The binder covers a strongly acidic face of a CFEM domain-containing protein from Agaricales. This surface is mostly helical, with glutamates and aspartates surrounding a small nonpolar patch. The binder, a 68-residue minibinder, lays two helices across it.

Target sequence: MRFSKALLLTALATASSASVLMWRRQDIPQCALKCRASTDPGGCDLDDSACLCKNEDFVTNVKECITDTCDADDVATSLEIIEAQCAAAGVPIDA

Starting binder sequence: PSIEEILKRIYEKLKKFRAYLINRIKYTKRRGKNNPKRKYIIRYLFKLIRIVIRLERITEARIEQLAQ

This is the structural model for those sequences.
Amino acid sequence: MRFSKALLLTALATASSASVLMWRRQDIPQCALKCRASTDPGGCDLDDSACLCKNEDFVTNVKECITDTCDADDVATSLEIIEAQCAAAGVPIDA
Amino acid sequence: PSIEEILKRIYEKLKKFRAYLINRIKYTKRRGKNNPKRKYIIRYLFKLIRIVIRLERITEARIEQLAQ
């Protein structure tokens, strides 16, 4: 009997975790990605999150683009992601 | 109404208020391209939106806790 209790429990836990994690792993709305890509980085390298987060004009312009482009739920998600990314880069922002 | 139902009503009102604040940002951007106070108003509206989002997440977590 190859269907042990451990295999069944692992499959159930994986399914539950995968549903939540898949939602979280695909958190970044496409509209927000376009806004980040189309906003002037102000001399920062595009992969330098700390530099970008210190650039108040860049952050403000991205947030304004997001409000213009994304629906209301994606705006909320995108603003949370920006805050989390800047905090992770060591440059916490005020919304 | 149960506490869970009351919290769901609060959550829906918070979502509507966030949508209202987003529309206020859009309106403020269109209203006067040369208004020097426009940037400060928009920054303030983003601060309110962040507070509302935080309240939405707290309310959502409480609803989930009660549903278990």

All structures and outcomes here come from computational prediction, and none from a binding experiment.

At the start, the binder's first helix rests I22 and I25 on the target's T67, A72 and V75, while its R18 and K29 reach for nearby acids. The second helix sets F46 and I53 against the target and pairs R50 and R54 with target E83, and R57 with target E80. Each variant is made from the best design so far and compared with it. Changed residues always belong to the binder, and the partners they touch belong to the target.

The first variant combines R18M and R54K. R18, on the first helix, forms a salt bridge with D73, hydrogen bonds to the backbone of A72 and lies against A76. R54, on the second, pairs with E83. Predicted binding is improved, and both changes are carried forward. M18 settles on V75 and A76, the binder's K15 takes over the bridge to D73, and K54 makes no lasting contact. Methionine probably suits this nonpolar spot while lysine covers the charge, though the two changes share the result.

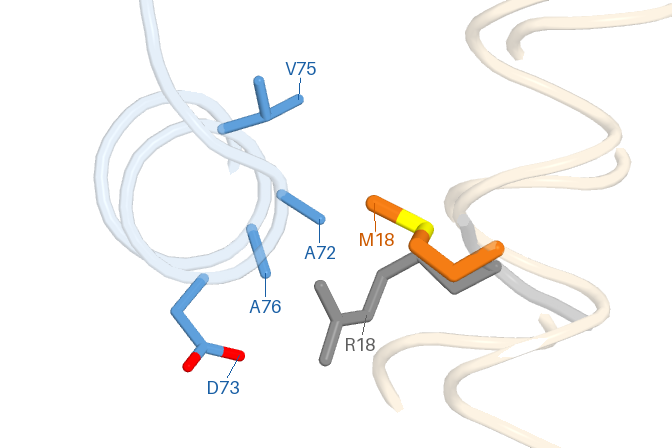
R18M beside target A72, D73, V75 and A76, with the old side chain in gray, the new one in orange and target residues in blue. Dashes in these pictures mark polar contacts in a single prediction; the text counts only contacts that most of the models share.

The next variant brings together I25V, K26L and F46L. On the first helix, I25 rests on T67, and K26 only grazes T67 and D68. On the second, F46 spreads across K63, E64, T67 and L79. The variant underperforms by a wide margin in silico. It cannot be placed reliably on the target, so its new contacts are unknown. Valine and leucine are smaller than the isoleucine and phenylalanine they replace, and may leave the surface around T67 poorly covered.

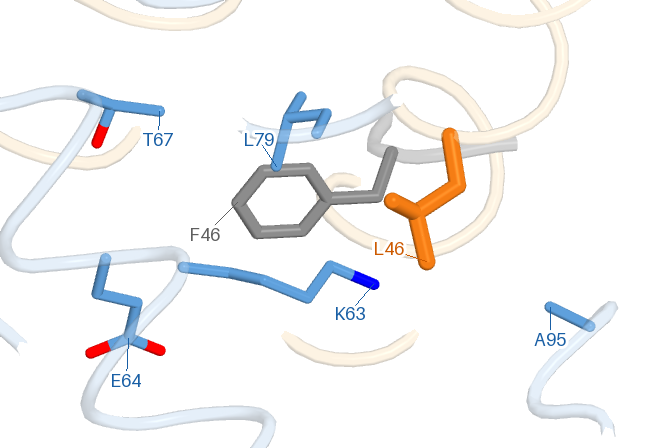
F46L overlaid on the earlier pose, with target K63, E64, T67, L79 and A95.

I22T and I53L alter a nonpolar residue on each helix. I22 touches T67, A72 and V75, while I53 lies against A76, L79 and E80. Predicted binding is greatly reduced, and the binder's position becomes uncertain. Threonine brings a hydroxyl to a largely nonpolar site, and leucine keeps the volume of isoleucine but branches at a different carbon. Either could spoil a close fit.

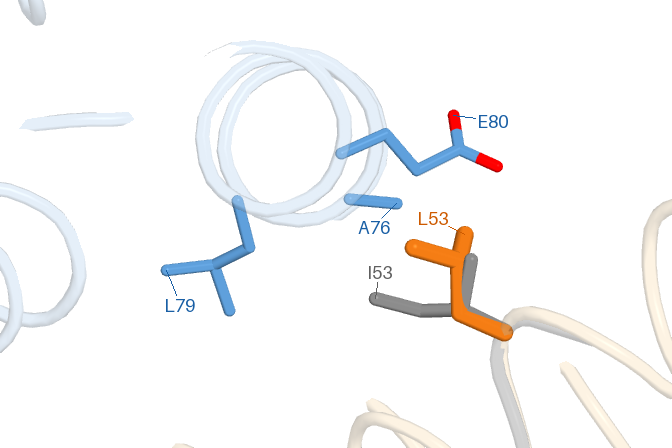
I53L overlaid on the earlier pose, with target A76, L79 and E80.

K15E and R50A change two basic residues: K15 bridges to D73, and R50 lies along E83 and pairs with its charge. This combination does far worse in silico, yielding no dependable model of the complex. Alanine cannot form a salt bridge, and glutamate would face a like charge at D73, so lost electrostatic attraction is a likely cause.

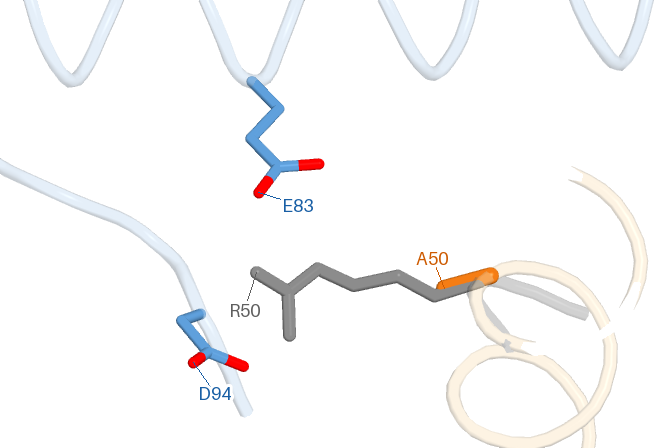
R50A overlaid on the earlier pose, with target E83 and D94.

Another variant carries M18P, I22V and R57M. M18 covers V75 and A76, I22 sits on T67, A72 and V75, and R57 both leans on E80 and forms a salt bridge with it. Predicted binding falls sharply, with no clear docking position. Proline lacks the backbone NH that a helix needs and could distort the first helix. The smaller valine and the loss of charge at 57 may add to the damage.

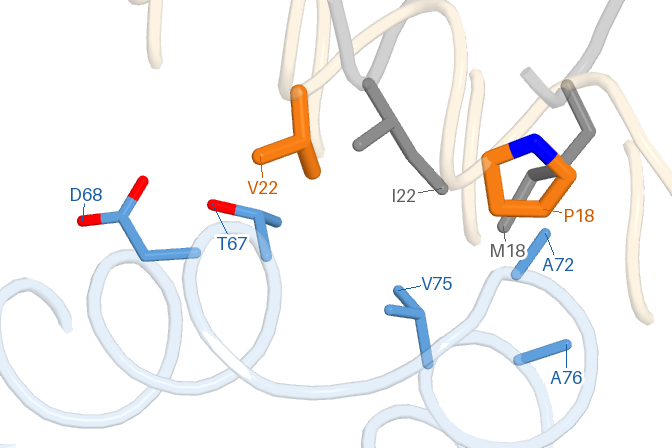
I22V and M18P overlaid on the earlier pose, with target T67, D68, A72, V75 and A76.

F46N and R57E both fall on the second helix, where the F46 ring spans K63, E64, T67 and L79 and R57 pairs with E80. The variant badly underperforms in silico, and its placement is unreliable. A small polar amide is probably a poor substitute for a broad ring, and glutamate at 57 would be expected to repel E80.

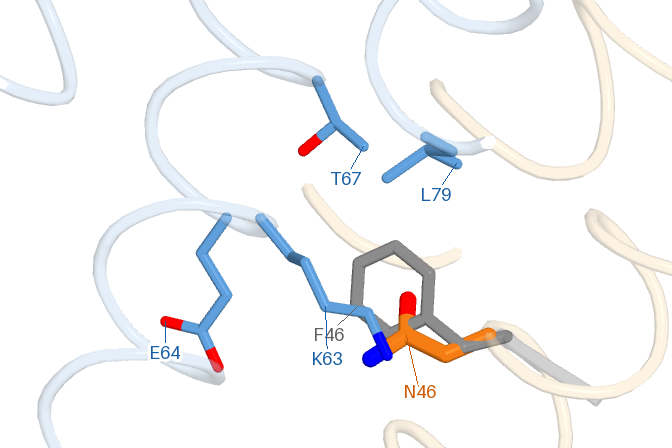
F46N overlaid on the earlier pose, with target K63, E64, T67 and L79.

I53M and R57M put methionines a helical turn apart, replacing the isoleucine on A76, L79 and E80 and the arginine bridged to E80. Predicted binding is much reduced, and no convincing complex emerges. Methionine is long and flexible, but it offers neither the compact branched shape of isoleucine nor the charge of arginine. Either loss might explain the result.

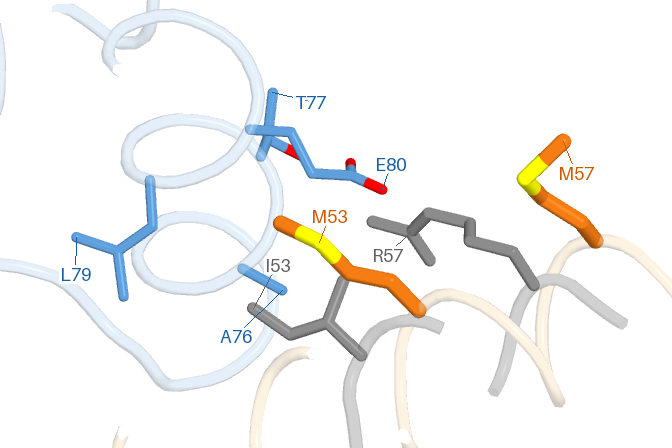
I53M and R57M overlaid on the earlier pose, with target A76, T77, L79 and E80.

F46H, I49L and R50A cluster in the middle of the second helix. F46 covers the surface from K63 to L79, I49 just brushes L79, and R50 pairs with E83. In silico the variant trails far behind, without a trustworthy binding position. Histidine keeps a ring, though a smaller and more polar one. Because the bridge to E83 is removed as well, this says little about histidine alone.

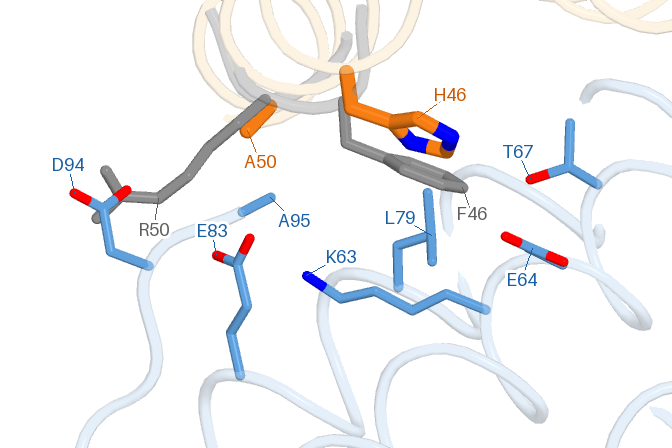
F46H and R50A, with target K63, E64, T67, L79, E83, D94 and A95.

The next pair is M18R and Q65E. M18 rests on V75 and A76, while Q65, late in the second helix, has no stable partner on the target. Predicted binding is reduced. R18 regains its original contacts with A72, D73 and A76, but the binder's K15 loses its bridge to D73, and E65 stays out of contact. This suggests that methionine at 18 with lysine at 15 is the better arrangement. The added negative charge at 65 could also count against the variant on so acidic a target.

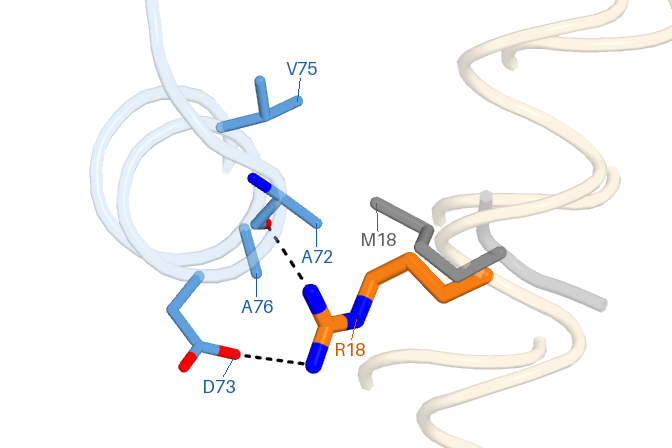
M18R, with target A72, D73, V75 and A76.

K29Q and K39R change a lysine on each helix. K29 lies against E64 and forms a salt bridge with D68, whereas K39 makes only glancing contact with D57. The variant underperforms heavily in silico, and the prediction does not settle on a binding mode. Since K39R preserves charge at a marginal site, the neutral glutamine at 29 is the likelier cause, though it is not tested alone.

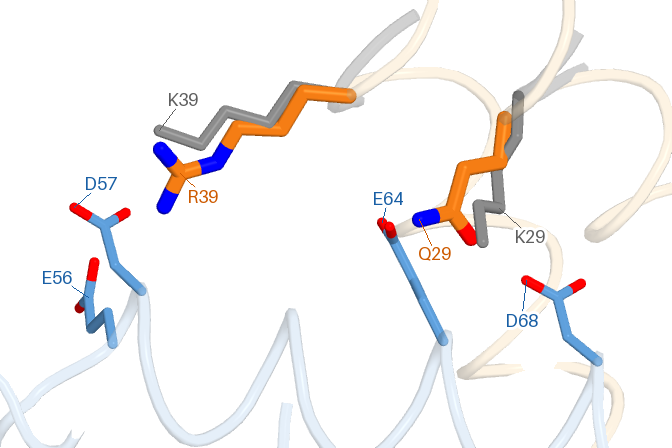
K29Q and K39R overlaid on the earlier pose, with target E56, D57, E64 and D68.

I49R, I53L and R57D run along one side of the second helix. I49 is at the fringe of L79, I53 contacts A76, L79 and E80, and R57 bridges to E80. The result is a large drop in predicted binding, with the binder's location in doubt. Aspartate would put a negative charge beside E80, and arginine a positive one near the nonpolar L79. Leucine at 53 again appears in a poor variant, but again in company.

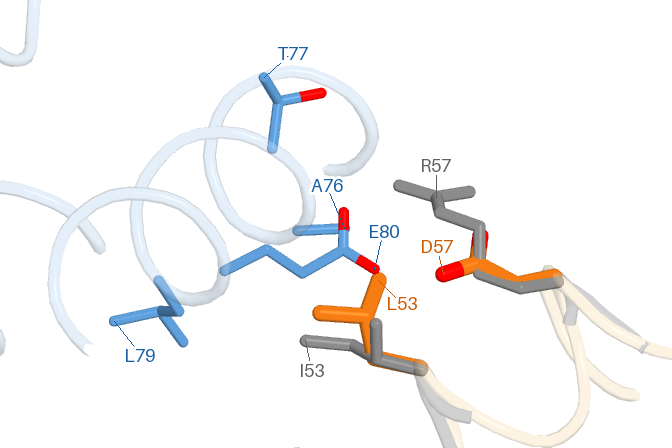
I53L and R57D overlaid on the earlier pose, with target A76, T77, L79 and E80.

E12S and R50M pair a first-helix residue that has no regular target contact with the arginine that meets E83. Predicted binding is far weaker, and the complex is too uncertain to read contacts from. Methionine retains much of the length of arginine, so the result points toward a need for the charged tip at 50. An indirect effect of serine, which is less favorable in helices, remains possible.

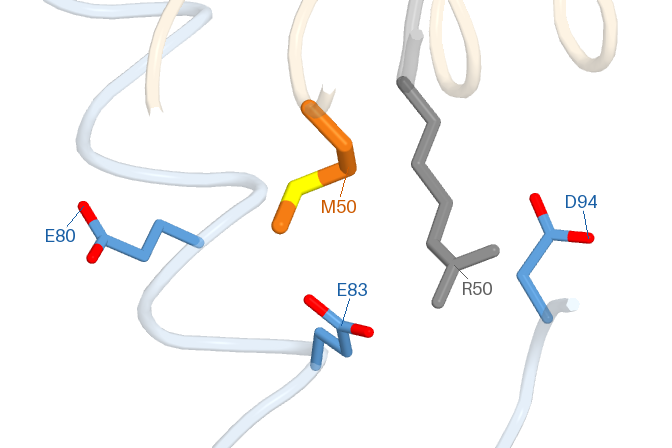
R50M, with target E80, E83 and D94.

A19N, G32M and K47R are spread across the binder. Neither A19 in the first helix nor G32 in the connecting loop holds a steady contact, and K47 in the second helix only skims A95. This variant outperforms the best design so far in silico and takes its place, with all three changes retained. R47 forms a salt bridge with D94 and lies against A95, in the loop at the target's C-terminal end. N19 lightly touches A72, and M32 stays clear. The longer reach and broad charged group of arginine offer the most plausible explanation, although its effect is not isolated.

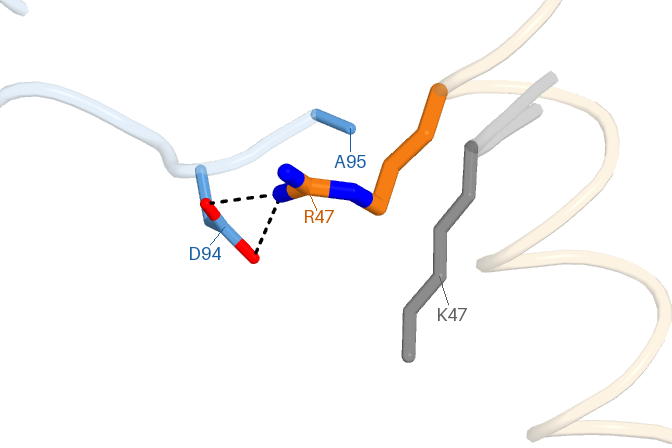
K47R, with target D94 and A95.

From this new base come K29E and R47H. K29 contacts E64 and pairs with D68, while R47 holds D94 and A95. Predicted binding is severely reduced, leaving no reliable pose. Glutamate at 29 would sit between acids, and histidine at 47 is shorter and mostly uncharged at neutral pH, so both sites probably lose their attraction to the target.

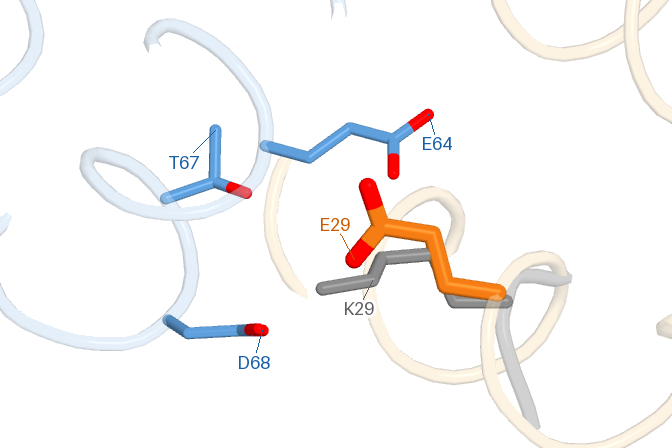
K29E overlaid on the earlier pose, with target E64, T67 and D68.

I42N and R47Y replace a second-helix isoleucine that rests against E64 and the arginine on D94 and A95. The variant underperforms in silico. N42 gains a hydrogen bond to E64, but Y47 finds no steady partner, and the binder's K29 no longer lies against E64. The new hydrogen bond apparently does not make up for the lost salt bridge and close packing.

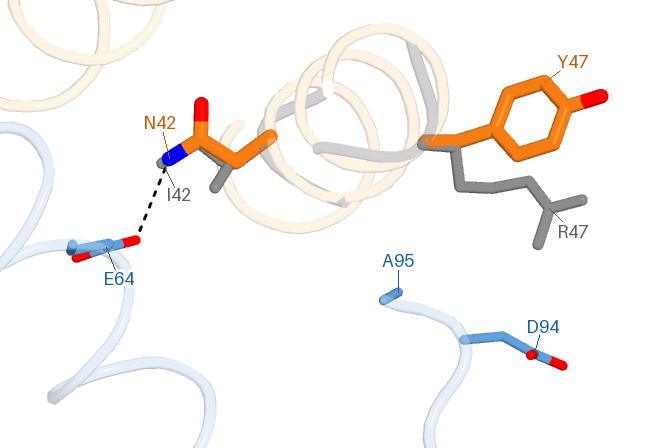
I42N and R47Y, with target E64, D94 and A95.

Next are I22P, R38I and R50H. In the best design so far, I22 sits on A72 and V75, R38 on the second helix bridges to E64, and R50 both pairs with E83 and hydrogen bonds to the backbone of D94. Predicted binding drops steeply, and no well-defined complex is found. Proline may kink the first helix at the nonpolar patch, while the other changes remove positive charges that face acids.

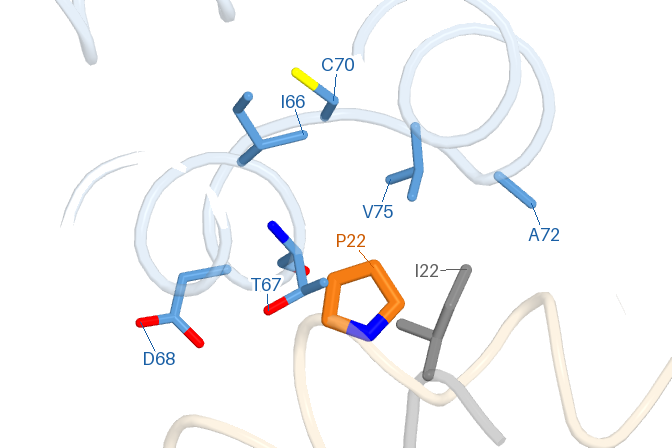
I22P overlaid on the earlier pose, with target I66, T67, D68, C70, A72 and V75.

K26N, R47N and Q68H form another variant. K26 is in faint contact with T67 and D68, R47 engages D94 and A95, and the binder's terminal Q68 has no consistent partner. It fares much worse in silico, with its docking unresolved. Asparagine at 47 is neutral and probably too short to reach D94. Losing the lysine at 26 may further weaken the overall attraction.

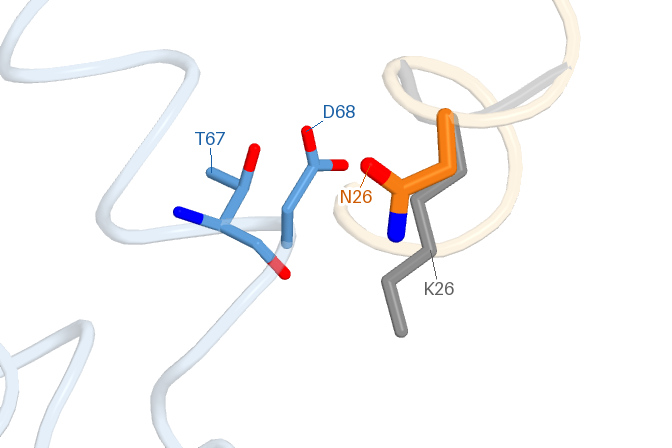
K26N overlaid on the earlier pose, with target T67 and D68.

R38S, R47Q and R50V replace the second-helix arginines that pair with E64, D94 and E83, respectively. Predicted binding is greatly reduced, and the binder cannot be positioned with confidence. Serine and glutamine can still form hydrogen bonds, but none of the replacements carries a charge, which is the likely problem against this surface.

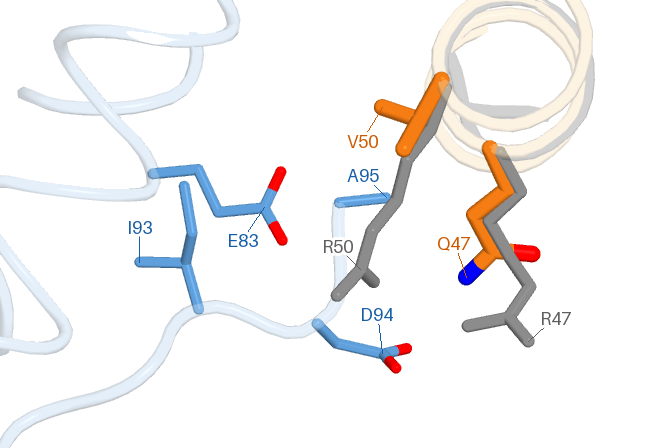
R50V and R47Q overlaid on the earlier pose, with target E83, I93, D94 and A95.

The best design overall carries R18M, A19N, G32M, K47R and R54K. It far outperforms the starting design in silico, and its interface is predicted with confidence.

Final binder sequence: PSIEEILKRIYEKLKKFMNYLINRIKYTKRRMKNNPKRKYIIRYLFRLIRIVIKLERITEARIEQLAQ

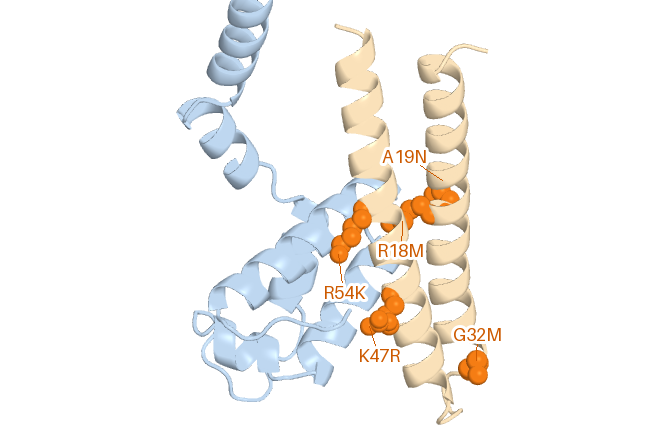
The whole final complex, with the target in pale blue, the binder in pale orange and the side chains that differ from the start as orange spheres.

For this target, the predictions favor a closely fitted nonpolar center surrounded by long, positively charged side chains. In the center, the binder's M18 and I22 cover the target's A72, V75 and A76, I25 meets T67, and I53 sits on A76, L79 and E80. The large ring of F46 spans K63, E64, T67 and L79, with I42 beside it on E64. Around them, the favored binder-to-target pairs are K15 with D73, K29 with D68, R38 with E64, R47 with D94, R50 with E83 and R57 with E80. Not every salt bridge seems essential, since those of the original R18 and R54 are given up in an improved variant.

The predictions argue against neutral or acidic replacements at the favored charged positions, against smaller, more polar or differently shaped side chains in the center, and against proline in the first helix. Because every variant combines changes, these preferences are firmer as a pattern than for any single position.